# Mutations of a minibinder against a Hodgkinia exonuclease domain-containing protein

The surface covered by the binder ran from the target's N-terminal helix, across a patch of loop and strand, to a helical stretch near its C terminus. The target was an exonuclease domain-containing protein from Candidatus Hodgkinia cicadicola, possibly a single domain of it, and the binder was a 63-residue minibinder with three helices. All structures were models, and every effect on binding was computed from them rather than measured.

Target sequence: MIKLNKLLNTTTCVCEVVIDTETTGLDPKHDRIIELAAIEMINGKRTSRVFHSYFNPFPIKVSTSAMAINGLTNEFLSTKPKFKDRVNQFLDLIKNRSLVAHNAVFDAAMINNELTRIGLTNIPNNQWIDTLKLARNLFPGKRNSLSILCKRYKIKSNGQSHSAITDCENLLTLYNLMYFDKTNSILKLSND

Starting binder sequence: MKKSELKKLMQRIYDLAKKQIDKGEPINPDYISMYRILAQFVNEVEPNPTQEEFIKAVKEFLK

Each mutant was made from, and compared with, the best design up to that point, called the baseline.

## R36->Q

Binder R36, on helix 2, formed a salt bridge with target E16 and lay against N43 and Y179. The R36->Q mutant was predicted to bind less tightly than the baseline and was dropped. Glutamine still touched N43 and Y179, and it hydrogen bonded to N176 and the G44 backbone. These polar contacts apparently did not make up for the lost charge pair.

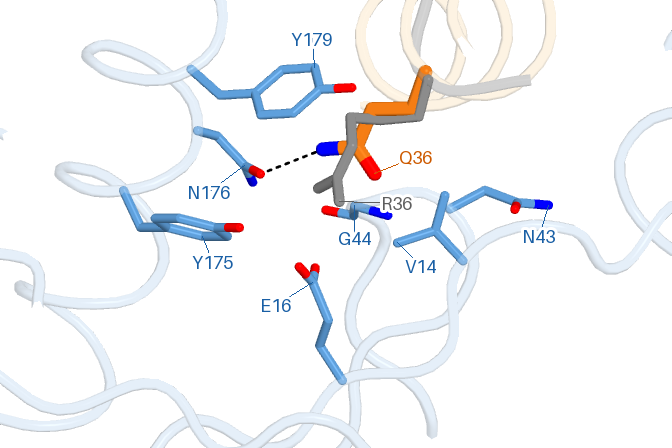
R36->Q near target E16, N43, N176 and Y179, with the old side chain in gray, the new one in orange and target residues in blue. Only one of the repeated predictions is pictured each time, with dashes for its possible hydrogen bonds; the description keeps to bonds found in a majority of the models.

## I21->A

Binder I21, on helix 1, rested on target L177. I21->A left an equally good binder in the models, so the baseline stood. Alanine made no consistent contact with the target, which suggested that the isoleucine had contributed little.

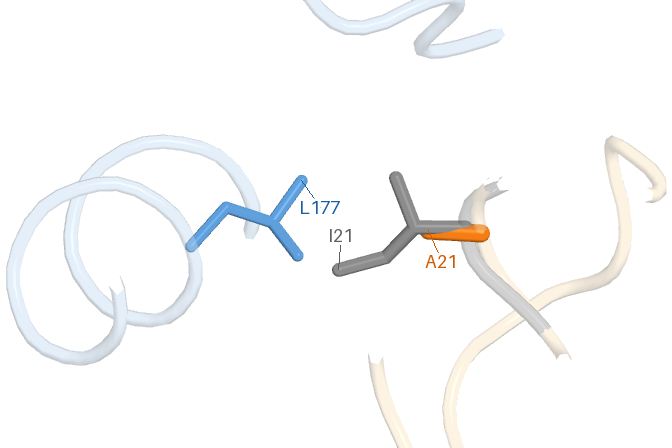
I21->A beside target L177.

## S33->H

Binder S33, on helix 2, hydrogen bonded to the backbone of target N43. In silico, the affinity of S33->H declined relative to the baseline, and serine was kept. Histidine touched target L8, N43 and K45 without making that bond, while binder D30 and M34 lost contact with L8. The ring may have crowded a site better suited to a small side chain.

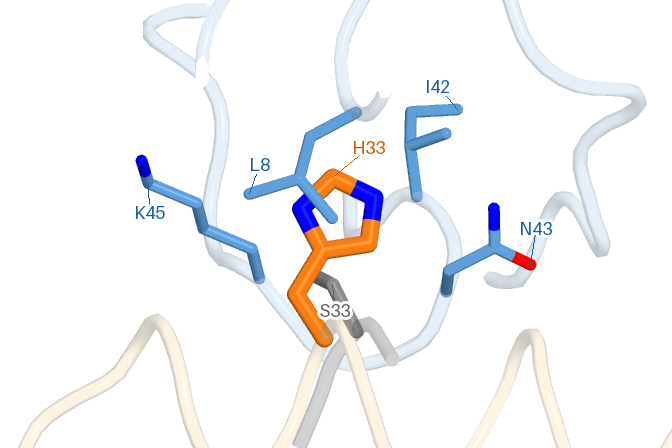
S33->H among target L8, N43 and K45.

## I21->W

In the baseline, binder I21 touched only target L177. The computed result for I21->W was a gain in affinity, and this mutant became the baseline. Tryptophan kept the L177 contact, reached target I155 and hydrogen bonded to the Y153 backbone. Its large ring and NH donor probably engaged a patch beyond the reach of isoleucine or alanine.

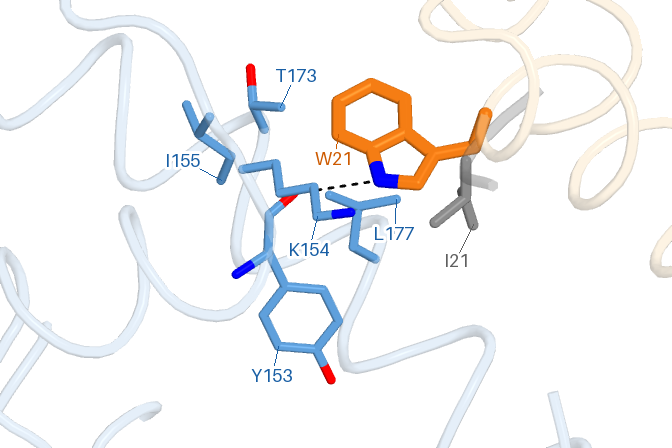
I21->W with target Y153, I155, T173 and L177.

## Y14->T/D30->L/Y35->E

Binder Y14, on helix 1, lay against target F180 and N184. On helix 2, D30 touched target L8 and paired with K45, while Y35 contacted Y179, F180 and T183 and hydrogen bonded to T183 and the N184 backbone. The triple mutant was expected to bind far less tightly than the baseline and was discarded.

The binder shifted on the target. T14 contacted only N184, L30 only M1, and E35 only F180. Exchanging a buried aromatic ring for a charge at position 35 was a plausible cause, but the three effects could not be separated.

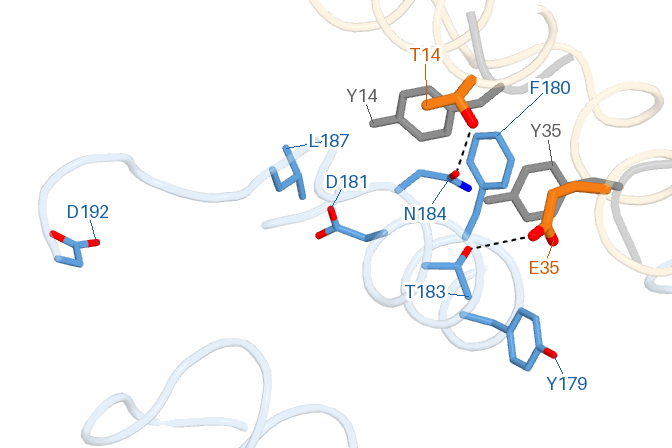
Y35->E and Y14->T near target Y179, F180, T183 and N184.

## M34->A

Binder M34, on helix 2, touched L4 and L8 of the target's N-terminal helix. M34->A left predicted binding about as strong as before and was not adopted. Alanine only grazed L8, but binder S33 and F54 picked up contacts with L8 and L4, respectively, perhaps compensating for the missing methionine.

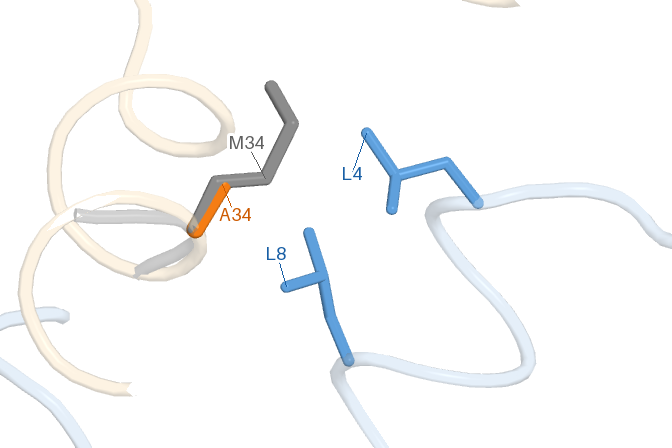
M34->A facing target L4 and L8.

## D30->F

Binder D30 sat against target L8 and formed a salt bridge with K45. In silico, the affinity of D30->F fell far below that of the baseline, and aspartate was retained. Phenylalanine touched target M1, N5 and L8. The salt bridge disappeared, as did the contacts of binder I27, M34 and I37 with target F180, L8 and C13, respectively. The bulky ring probably disturbed the seating of helix 2, so the lost charge pair need not have been the main cause.

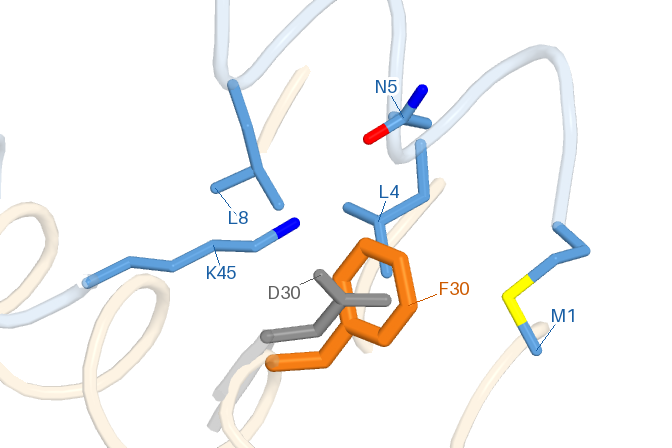
D30->F near target M1, N5, L8 and K45.

## A57->L

Binder A57, on helix 3, contacted target L4. The models pointed to a loss in affinity for A57->L, and the baseline was unchanged. Leucine still touched only L4, while binder D30 and M34 lost target L8 and other nearby contacts rearranged. The added bulk may have pushed on a junction that alanine already filled.

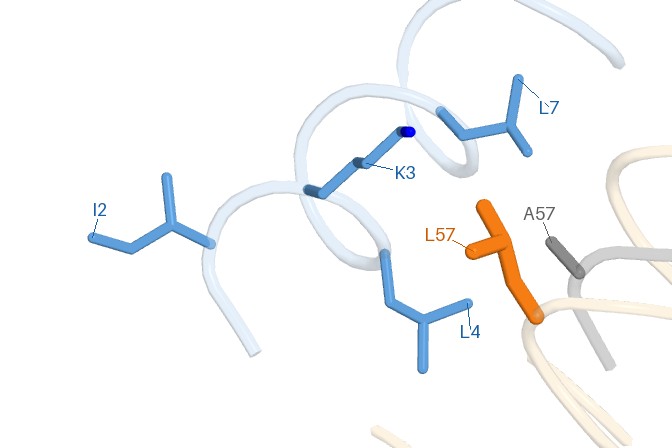
A57->L beside target K3, L4 and L7.

## Q11->R/Y35->K/F61->N

Binder Q11, on helix 1, only brushed target N184. Y35 lay among Y179, F180 and T183, bonding to T183 and the N184 backbone, and F61, on helix 3, touched L4. This mutant was predicted to bind much less tightly than the baseline and was set aside.

R11 had no stable contact, and N61 stayed against L4. K35 touched F180 and hydrogen bonded to T183 and N184 but lost Y179, and binder K7 and M10 left target L187. Both mutants lacking Y35 had thus fared very poorly, which suggested a role for its ring, although neither isolated it.

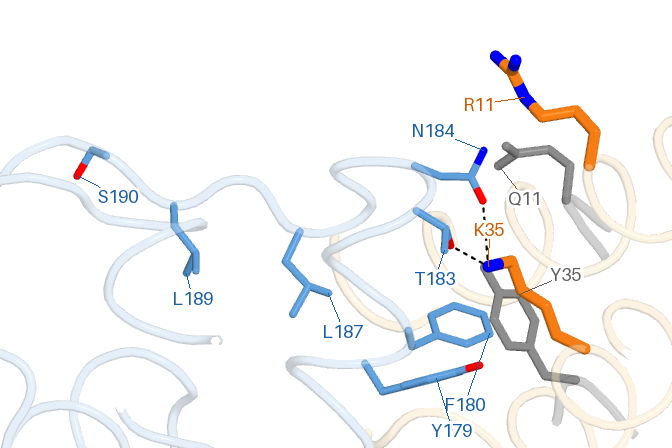
Y35->K and Q11->R near target Y179, F180, T183 and N184.

## Y14->K

Binder Y14 rested against target F180 and N184. Y14->K gave a binder of about equal predicted strength, and tyrosine stayed. Lysine kept both contacts, added I186 and hydrogen bonded to the F180 backbone, although binder K7 and M10 lost target L187. Its long aliphatic stem could apparently stand in for the ring.

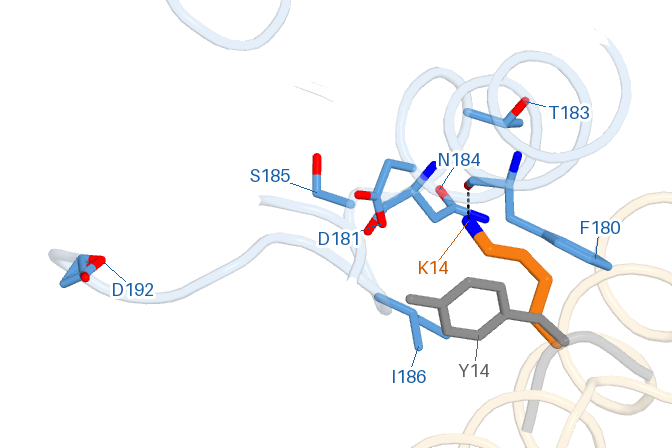
Y14->K with target F180, N184 and I186.

## R36->V

Binder R36 paired with target E16 and touched N43 and Y179. In silico, the affinity of R36->V was on par with the baseline, which was kept. Valine lost the salt bridge, retained N43 and Y179, and added target V14. The charge was therefore dispensable in the models, and nonpolar contact seemed to replace it better than glutamine's hydrogen bonds had.

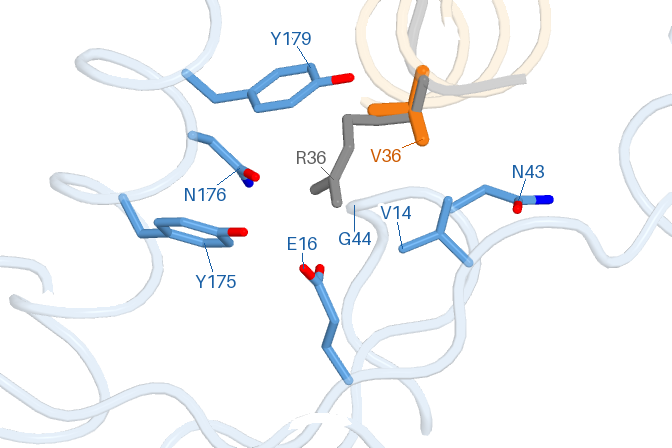
R36->V among target V14, E16, N43 and Y179.

## Q11->T/R36->K/Q40->R

Binder Q11 lightly touched target N184, R36 contacted E16, N43 and Y179, and Q40, on helix 2, lay against C13 and V14. The computed outcome was a large loss in affinity, and none of the mutations was carried forward.

T11 skimmed N184 and N191. K36 kept the E16 salt bridge and the Y179 contact, exchanged N43 for V14 and G44, and bonded to N176. R40 traded the packing against C13 and V14 for a hydrogen bond to the C13 backbone. That trade may have been costly, but the contacts did not clearly explain so large a drop.

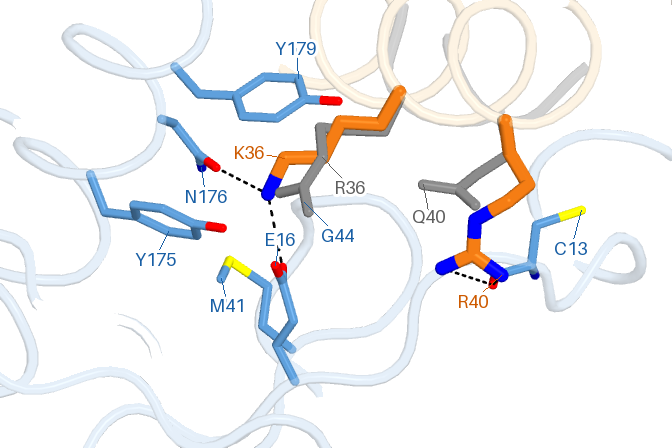
R36->K and Q40->R near target C13, E16, N176 and Y179.

## A17->I/R36->W/F54->L

Binder A17, on helix 1, touched target F180. R36 held its salt bridge with E16 beside N43 and Y179, and F54, on helix 3, lay against L7 and L8. The mutant was expected to bind more tightly than the baseline and replaced it, with all three mutations carried forward.

I17 remained on F180, and L54 added target T11. W36 spread across V14, E16, M41, N43, G44, Y175, Y179 and F180 and hydrogen bonded to N176. Binder K18 gained a salt bridge with target D181, while D30 lost its own with K45. Filling the partly aromatic hollow around position 36 was a likely source of the gain, but no single mutant tested this.

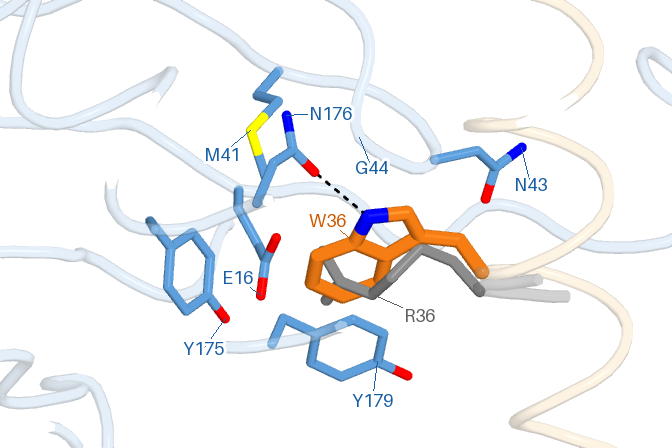
R36->W with target E16, N43, Y175, N176 and Y179.

## P29->S

Binder P29, at the start of helix 2, touched target K45. P29->S left the binder equally good by prediction and was not retained. Serine made the same contact, suggesting that the proline ring was not required.

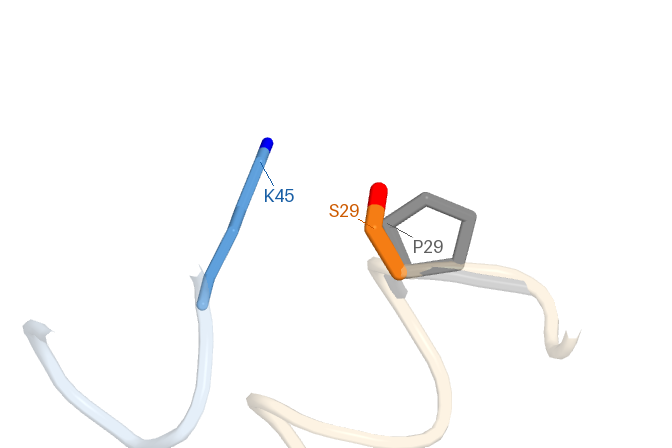
P29->S beside target K45.

## F41->W

Binder F41, on helix 2, contacted target T11. In silico, the affinity of F41->W improved over the baseline, and the mutation was kept. Tryptophan covered both T11 and C13, and binder D30, M34 and I37 regained contact with target L8, L4 and C13, respectively. The larger ring probably covered this loop more fully and helped settle helix 2.

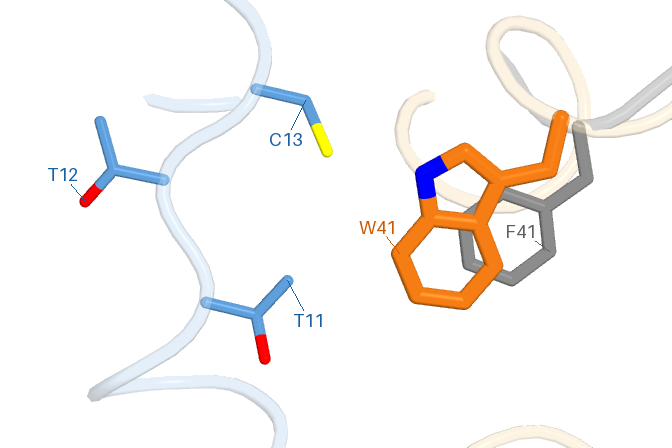
F41->W against target T11, T12 and C13.

## The final design

The best design overall carried A17->I/I21->W/R36->W/F41->W/F54->L. It was predicted to bind far more tightly than the starting design, and its interface was modelled with confidence.

Final binder sequence: MKKSELKKLMQRIYDLIKKQWDKGEPINPDYISMYWILAQWVNEVEPNPTQEELIKAVKEFLK

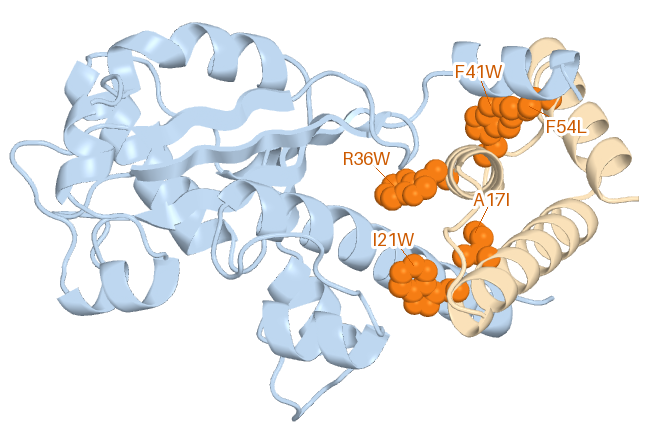
The whole final complex, with the target in pale blue, the binder in pale orange and the side chains that differ from the start as orange spheres.

## What this target wants from a binder

The predictions favored large aromatic side chains where the target had room for them. Tryptophan helped on its own at binder position 21, against target I155, L177 and the Y153 backbone, and at position 41, over T11 and C13. The modelled core placed binder W36 between target V14, N43, Y175 and Y179, with binder I17, I32 and Y35 around target F180. Support for W36, Y35, I17 and L54 came only from combined mutations.

Near the target's N-terminal helix, the models preferred small residues at binder positions 33 and 57 and aspartate over phenylalanine at 30, so added bulk there appeared best avoided. Glutamine at 36 was also disfavored and, less certainly, so were charged residues at 35 and arginine at 40. Positions 14, 29 and 34 tolerated lysine, serine and alanine, respectively. The starting salt bridges to target E16 and K45 were both absent from the final design, whose predicted advantage seemed to rest mainly on well-fitted nonpolar contact.